Shaping a nanobody interface against a transglycosylase SLT domain

The starting design is a nanobody that sits against helices, a short strand and loops of a transglycosylase SLT domain-containing protein from Acetobacteraceae, using all three CDRs and part of its framework. All structures and binding effects described here are computed, not measured. Residues are numbered sequentially along each chain, not by an antibody scheme.

Target: MAVAYASCMIFVASLYHLPPRVLPAILGVENGRNGMVRHNSNGTDDLGVMQVNTLWLGPIAQFTHATPQSVYRNLLTEPCYNISAAGAIMRLYLNESHGDLMRAVGNYHSHTIALNLAYQQRVLGAARLLFQNGGH

Starting nanobody: QVQLVESGGALVQPGGSLRLSCAASGRTFSDLLMRWYRQAPGKEREWVANIYPESDFALYEDSVKGRFTISRDDARNTVYLQMNSLKPEDTAVYYCAALLFVFGRYIDYWGQGTQVTVSS

Structure prediction before any mutation:
């Protein structure tokens, strides 16, 4: 059941000028699925395929001229919408980090340095497992 | 930079209703994710409900769905928790909290709490 994600991830990576292995590697770490909700202790949720946090509802709603409720529903139930949101978030973090890809990847999880670094290692491990031809 | 003051806690009988209020000051209230938490004696603090910025979109912890309603009045910088069909297990200190989200980062603000006791 992984077929639709590959096409969407390729498109989203092209759209946001991301290295093609980034979104699949993040998915490997997040282990999210369409319709999946993880509740956080701060009252936010992580939604869907890429586990996009509901703190992003406001920014996404503003950017897409939508309501927070419709963004929540789409992130939860529309895989390519969810992956596109993750791609946009990664583009913002790449801009924030002035092109430092691994810092941007860590920021997908946390801006706290220790958590950022730990997440980077998990994503690198997932990338090696998924894309063994290159070792990177 | 954000101050939160809860009010409305009281002693009520099982089956009763109570409305909590939380007045916010400091930053623009409409940018805040407003939340209610509660802490019963000897237990960890637990999330109860939240309401998203500039909307009526709200989420609830399972045990309060259908009984509690969170709402916000952005003109008055106030968030409310309407609690109906109260049970003894709802006895707790209720905390108002606000979360400011800025470009992938967030800051929590907490009130001092208001006591709700459900007892005959």
């Amino acid at each position: 059941m992984a077929v639709a994600y590959a096409s969407c991830m390729i498109f989203v990576a092209s759209l946001y000028h991301l290295p093609p292995r980034v979104l699949p590697a993040i998915l490997g770490v997040e282990n999210g699925r369409n319709g999946m909700v993880r509740h956080n202790s701060n009252g936010t949720d992580d939604l869907g395929v890429m586990q996009v946090n509901t703190l992003w509802l406001g920014p996404i709603a503003q950017f897409t001229h939508a309501t927070p409720q419709s963004v929540y529903r789409n992130l939860l139930t529309e895989p390519c919408y969810n992956i596109s949101a993750a791609g946009a978030i990664m583009r913002l973090y790449l801009n924030e980090s002035h092109g430092d890809l691994m810092r941007a990847v860590g920021n997908y999880h946390s801006h706290t340095i220790a958590l950022n670094l730990a997440y980077q290692q998990r994503v690198l491990g997932a990338a090696r497992l998924l894309f063994q031809n290159g070792g990177h | 930079q954000v101050q939160l003051v809860e009010s409305g806690g009281a002693l009520v009988q099982p089956g009763g209703s109570l409305r909590l209020s939380c007045a916010a000051s400091g930053r623009t209230f409409s940018d805040l994710l407003m939340r209610w938490y509660r802490q019963a004696p000897g237990k960890e603090r637990e999330w109860v409900a939240n309401i998203y910025p500039e909307s009526d979109f709200a989420l609830y912890e399972d045990s309060v769905k259908g009984r509690f309603t969170i709402s916000r009045d952005d003109a008055r910088n106030t968030v409310y928790l309407q609690m109906n069909s109260l049970k003894p297990e709802d006895t707790a200190v209720y905390y108002c909290a606000a979360l400011l989200f800025v470009f992938g980062r967030y800051i929590d603000y907490w009130g001092q709490g208001t006591q709700v006791t459900v007892s005959s």

The nanobody's Arg35, Tyr37 and Asn50 hydrogen-bond to the target backbone from Ser41 to Gly43, where framework Trp47 also rests. In CDR2, Tyr52, Phe57 and Leu59 cover a target patch that includes Thr54, Leu57 and Tyr72. CDR3 lies across target Leu55, Trp56 and Pro59 and reaches Leu92, Glu96 and His111. This design is the first lead, and each candidate is built from the current lead and compared with it.

Candidate 1 is Y52F+F101Y. Tyr52 hydrogen-bonds to target Thr54 and touches Leu57, while Phe101 lies on target Leu55, Trp56 and Pro59. The pair is disfavored by the calculation. No reliable pose emerges, so the effects of removing one ring hydroxyl and adding another cannot be separated.

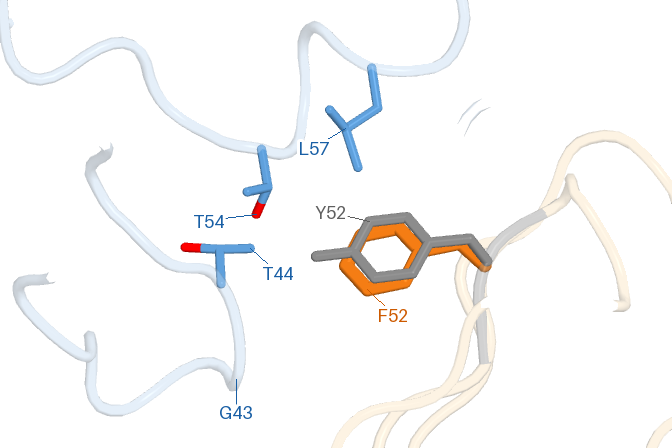
Y52F is overlaid on the lead's pose, with the old side chain gray, the new one orange and target Gly43, Thr44, Thr54 and Leu57 blue. Each close-up shows one of several predicted models, with close polar atoms joined by dashes; some don't hold up in repeat predictions, and the text doesn't count them.

Candidate 2, F101P+R105Y, replaces the same phenylalanine along with Arg105, which forms a salt bridge with target Glu96 and leans on His111. It is predicted to weaken binding. Its placement is uncertain, but proline probably cannot cover what the aromatic ring did, and tyrosine has no positive charge to offer the glutamate.

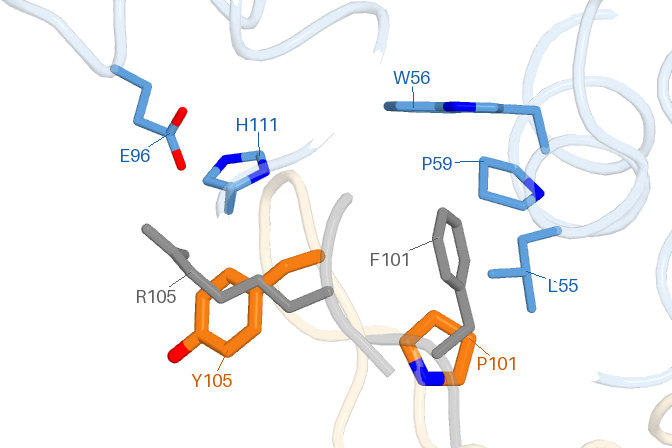
F101P+R105Y is shown with target Leu55, Trp56, Pro59, Glu96 and His111.

Candidate 3 is E54R+L99S+F103G. Glu54 in CDR2 has no stable partner, whereas in CDR3 Leu99 touches target Leu55 and Phe103 touches target Leu92. The calculation strongly favors the set, which becomes the current lead. Neither Arg54 nor Ser99 makes a lasting contact, and Gly103 only grazes target Glu96. Elsewhere, Tyr52 and Ser55 gain target Pro68 and Trp47 gains target Asn42, while Tyr37 gives up some contacts and Phe101 leaves target Leu55. Removing a bulky ring may let the nanobody settle differently, but no single swap can take the credit.

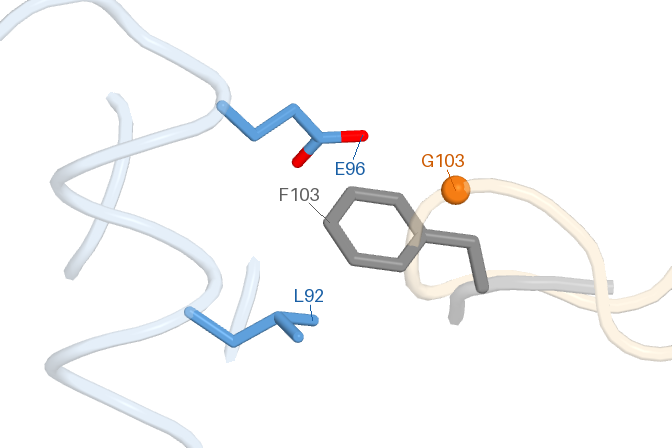
F103G is shown beside target Leu92 and Glu96.

Candidate 4, S55I+F101Y, changes the serine now against target Pro68 and the ring on target Trp56 and Pro59. It is expected to reduce affinity greatly. With no dependable pose, crowding by the branched isoleucine and poor accommodation of the tyrosine hydroxyl both remain possible causes.

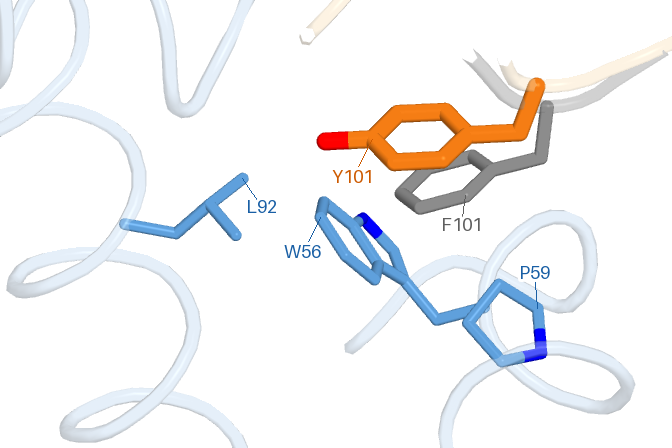
F101Y is overlaid on the lead's pose near target Trp56, Pro59 and Leu92.

Candidate 5 is R35N+L59F. Arg35 by now only brushes target Asn42 and Leu55, and Leu59 rests on target Tyr72. The pair is computed to be favorable and is carried forward. Asn35 stays in light contact with target Asn42, Phe59 keeps target Tyr72, and the nanobody's Tyr106 gains a hydrogen bond to the backbone of target Trp56. An aromatic ring may suit the tyrosine better than leucine does, although shedding a long, little-used arginine could also help.

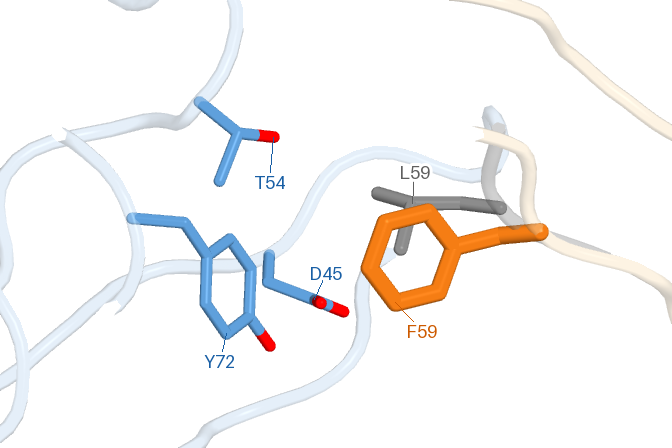
L59F is shown with target Asp45, Thr54 and Tyr72.

Candidate 6 is Y52D+G103D+R105E. Tyr52 contacts target Thr54, Leu57 and Pro68, Gly103 has no regular partner, and Arg105 pairs with target Glu96. The combination is strongly disfavored. The nanobody cannot be placed with confidence, plausibly because it loses aromatic packing and brings negative charge toward a glutamate that previously met a positive one.

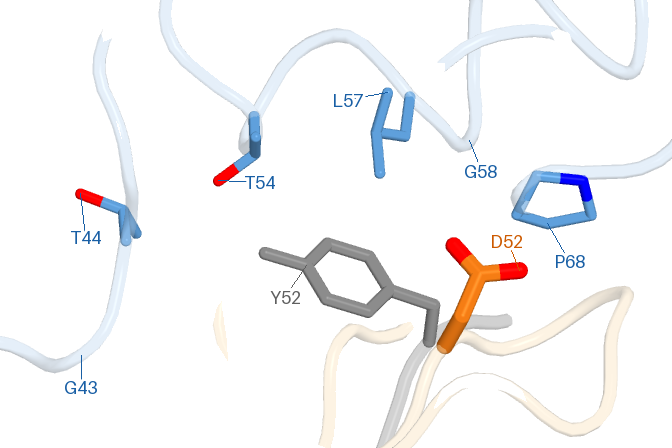
Y52D is overlaid on the lead's pose among target Gly43, Thr44, Thr54, Leu57, Gly58 and Pro68.

Candidate 7 makes the single swap S99T, where the serine just reaches target Leu55. It is predicted to strengthen binding and becomes the current lead. Thr99 touches that leucine just as lightly, but Phe101 regains its packing there. The nanobody's Tyr52 and Pro53 leave target Pro68 and Gly58, respectively, and Tyr106 loses a hydrogen bond to the backbone of target Leu55. The benefit may be indirect, with the branched threonine helping to position CDR3.

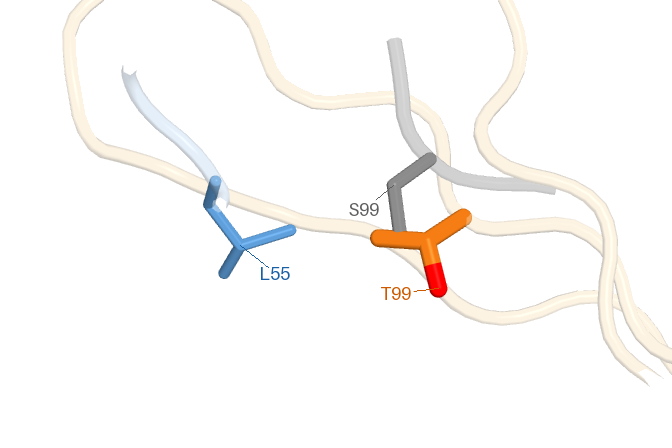
S99T is shown next to target Leu55.

Candidate 8 is R54E+F57R+F101D. Arg54 skims target Gln62, Phe57 lies among target Leu57, Pro68, Gln69 and Tyr72, and Phe101 covers target Leu55, Trp56 and Pro59. A large loss of affinity is expected. No clear pose results, and the likeliest cause is the replacement of two well-packed rings by charged groups, which are costly to remove from water.

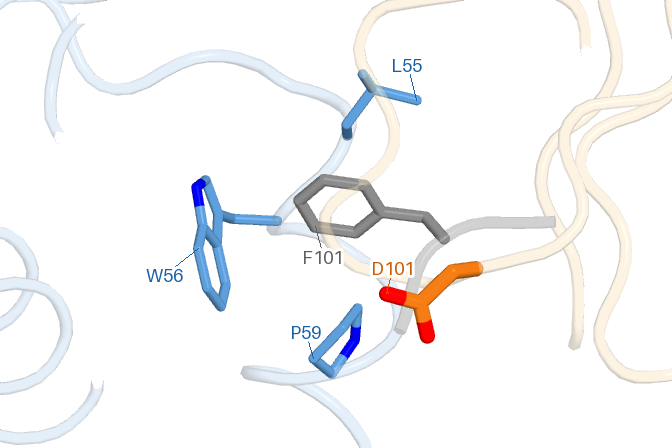
F101D is overlaid on the lead's pose against target Leu55, Trp56 and Pro59.

Candidate 9, S55D, alters only the serine resting on target Pro68. It is computed to be highly unfavorable. Asp55 makes just glancing contact with target Thr67 and Pro68. This spot seems to suit a small neutral residue, since neither neighbor offers a charge to balance a carboxylate.

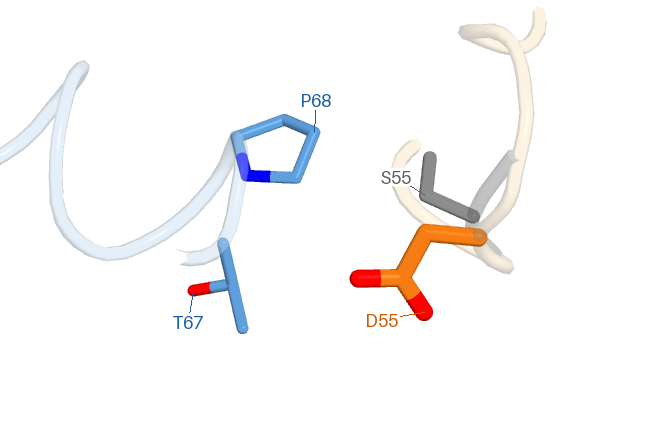
S55D is shown beside target Thr67 and Pro68.

Candidate 10 is N50Q+F57Y+G104L. Asn50 hydrogen-bonds to the backbone of target Gly43, Phe57 fills the patch around target Pro68, and the backbone of Gly104 bonds to target His111. The calculation strongly disfavors the set and gives no trustworthy pose. Each swap enlarges a residue already in contact, so any of them might disturb the fit.

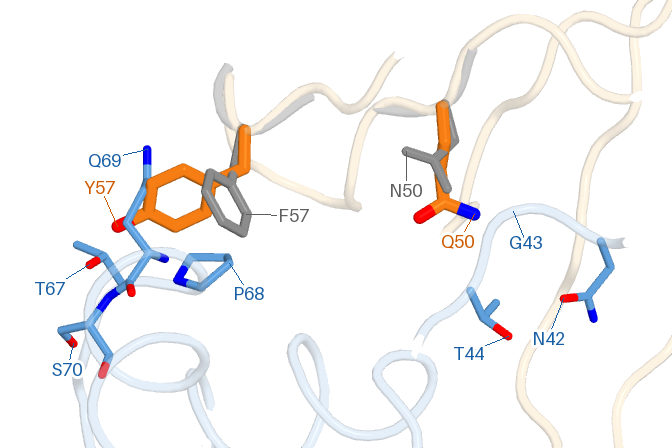
F57Y and N50Q are overlaid on the lead's pose with target Asn42, Gly43, Thr44, Thr67, Pro68, Gln69 and Ser70.

Candidate 11, N35R+F101Y, changes the asparagine that brushes target Asn42 and the ring on target Leu55, Trp56 and Pro59. It is predicted to weaken binding sharply. Arg35 makes the same faint contact, while Tyr101 keeps target Trp56 and Pro59 but loses Leu55. A hydroxyl may sit poorly on this nonpolar surface, though the returning arginine could share the blame.

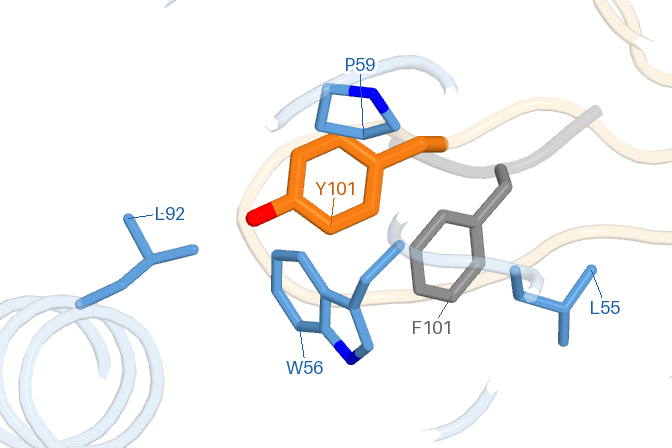
F101Y is shown with target Leu55, Trp56, Pro59 and Leu92.

Candidate 12 is F57Q+F59W+R105N. Both phenylalanines touch target Tyr72, with Phe57 also on target Leu57, Pro68 and Gln69, and Arg105 engages target Glu96 and His111. The swaps are expected to reduce affinity substantially. The pose is unresolved, but losing a ring and a salt bridge could explain the result, which therefore says little about tryptophan itself.

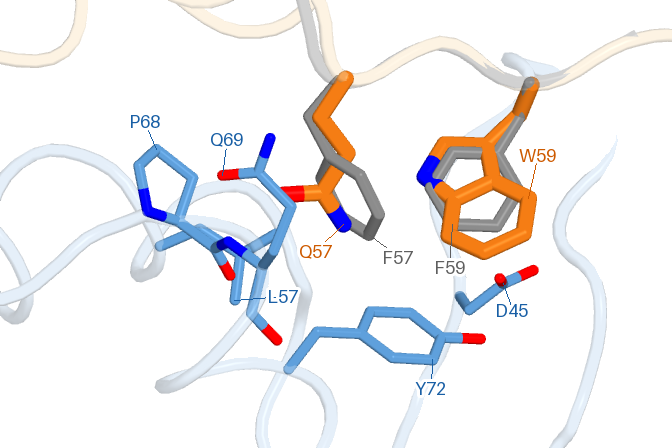
F57Q and F59W are overlaid on the lead's pose near target Asp45, Leu57, Pro68, Gln69 and Tyr72.

Candidate 13, F101Y+Y106G, changes two CDR3 rings that both lie against target Leu55. It is heavily disfavored. The nanobody shifts, bringing Tyr101 to target His111 and the Gly106 backbone into a hydrogen bond with target Asn42. Its Leu33 and Tyr37 gain contacts, but CDR2 loses packing on target Leu57, Pro68 and Gln69. The original rings probably help hold the whole interface in register.

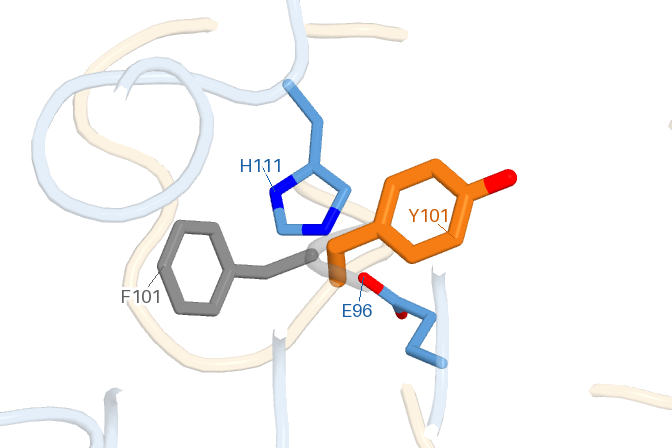
F101Y is shown near target Glu96 and His111, with the lead overlaid on the candidate's pose.

Candidate 14 is L33Y+F59L+Y106P. Leu33 in CDR1 grazes target Thr44 and Leu55, Phe59 meets target Tyr72, and Tyr106 meets target Leu55. The result is computed to be unfavorable. Tyr33 now packs against target Leu55 and the Gly104 backbone bonds to target Tyr93, but Leu59 and Pro106 scarcely reach the target. The gains apparently fail to repay the loss of two aromatic contacts.

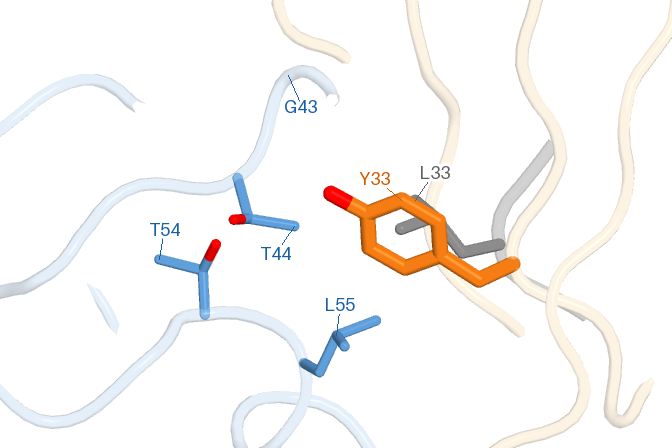
L33Y is shown with target Gly43, Thr44, Thr54 and Leu55.

Candidate 15 is N35S+F59Y+G104V. Asn35 lightly touches target Asn42, Phe59 rests on target Tyr72, and Gly104 bonds through its backbone to target His111. Binding is predicted to weaken greatly, and no convincing pose is found. As in candidate 10, a side chain at position 104 may obstruct a close approach or a turn that glycine allows, though neither candidate isolates that swap.

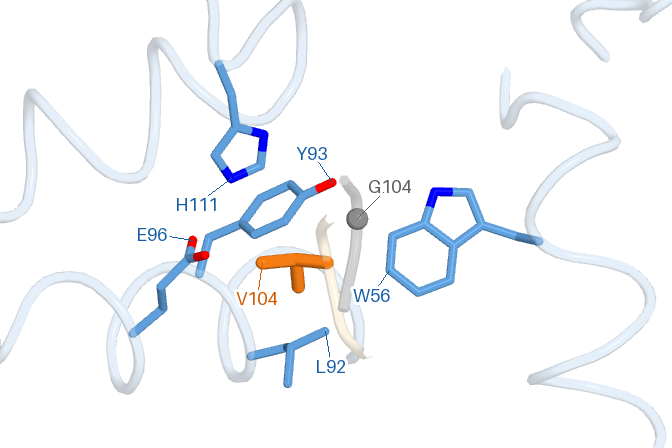
G104V is overlaid on the lead's pose among target Trp56, Leu92, Tyr93, Glu96 and His111.

Candidate 16, L33W, replaces the leucine in marginal contact with target Thr44 and Leu55. The calculation disfavors it by a wide margin. Trp33 packs against target Gly43, Thr44 and Leu55, so the contacts alone do not explain the outcome. Touching more of the target need not mean fitting it better.

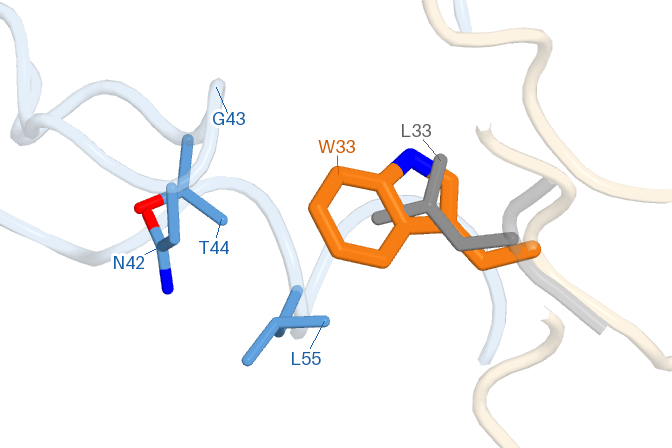
L33W is shown beside target Asn42, Gly43, Thr44 and Leu55.

Candidate 17 is Y52I+G103N. Tyr52 hydrogen-bonds to target Thr54 and lies against it and Leu57, while Gly103 skims the target around Leu92 and Glu96. Predicted binding is essentially unchanged, and the current lead stays. Ile52 meets target Leu57 and Pro68, Asn103 meets target Leu92, and Phe59 gains target Leu57. The tyrosine's hydrogen bond thus appears replaceable, at least when new packing accompanies its loss.

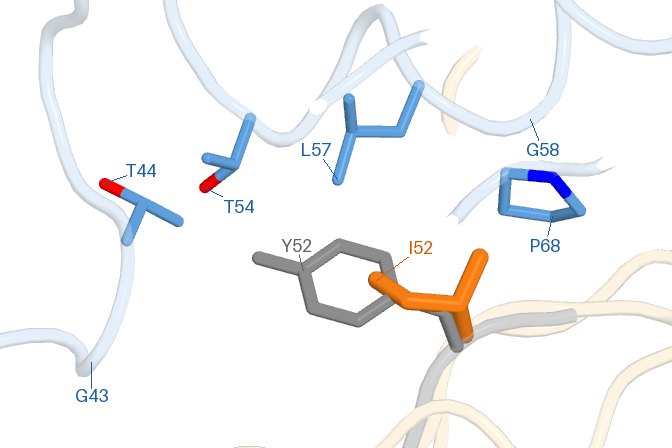
Y52I is shown with target Gly43, Thr44, Thr54, Leu57, Gly58 and Pro68.

The best design of the series is candidate 7, which differs from the start by R35N+E54R+L59F+L99T+F103G. The calculation strongly favors it over the starting nanobody, and its interface is modelled with confidence.

Final nanobody: QVQLVESGGALVQPGGSLRLSCAASGRTFSDLLMNWYRQAPGKEREWVANIYPRSDFAFYEDSVKGRFTISRDDARNTVYLQMNSLKPEDTAVYYCAATLFVGGRYIDYWGQGTQVTVSS

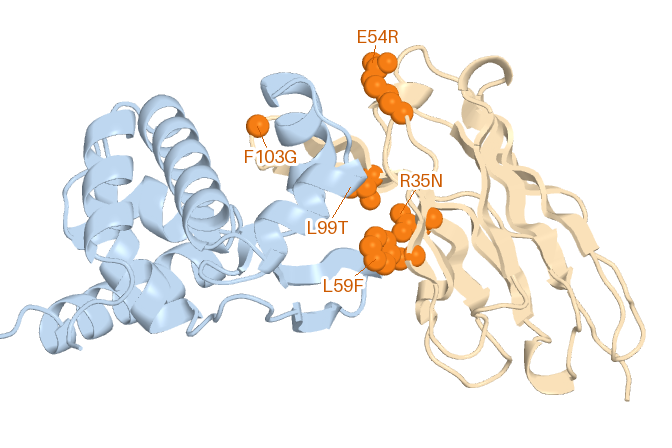
The final complex is shown with the target pale blue, the nanobody pale orange and the side chains that differ from the start as orange spheres.

Against this target, the predictions favor two aromatic patches flanked by polar anchors. The nanobody's Phe57 and Phe59 cover the target surface formed by Leu57, Pro68, Gln69 and Tyr72, while its Phe101 and Tyr106 cover target Leu55, Trp56 and Pro59. On one flank, Tyr37 and Asn50 hydrogen-bond to the target backbone at Asn42 and Gly43, with the nanobody's Trp47 packed alongside. On the other, Arg105 supplies a positive charge for target Glu96, and Gly104 offers its backbone to target His111.

Around these contacts, the predictions favor a nanobody with serine at 55, threonine over serine at 99, glycine or perhaps asparagine at 103, and a side chain capable of nonpolar packing at 52. Single swaps argue directly against aspartate at 55 and tryptophan at 33. Combined swaps argue, less conclusively, against charged or more polar replacements for Phe57, a bulky residue at 104, and the loss of Arg105 or Tyr106. Every candidate that replaces Phe101 is disfavored, even with a substitute as similar as tyrosine, although that swap is never made alone.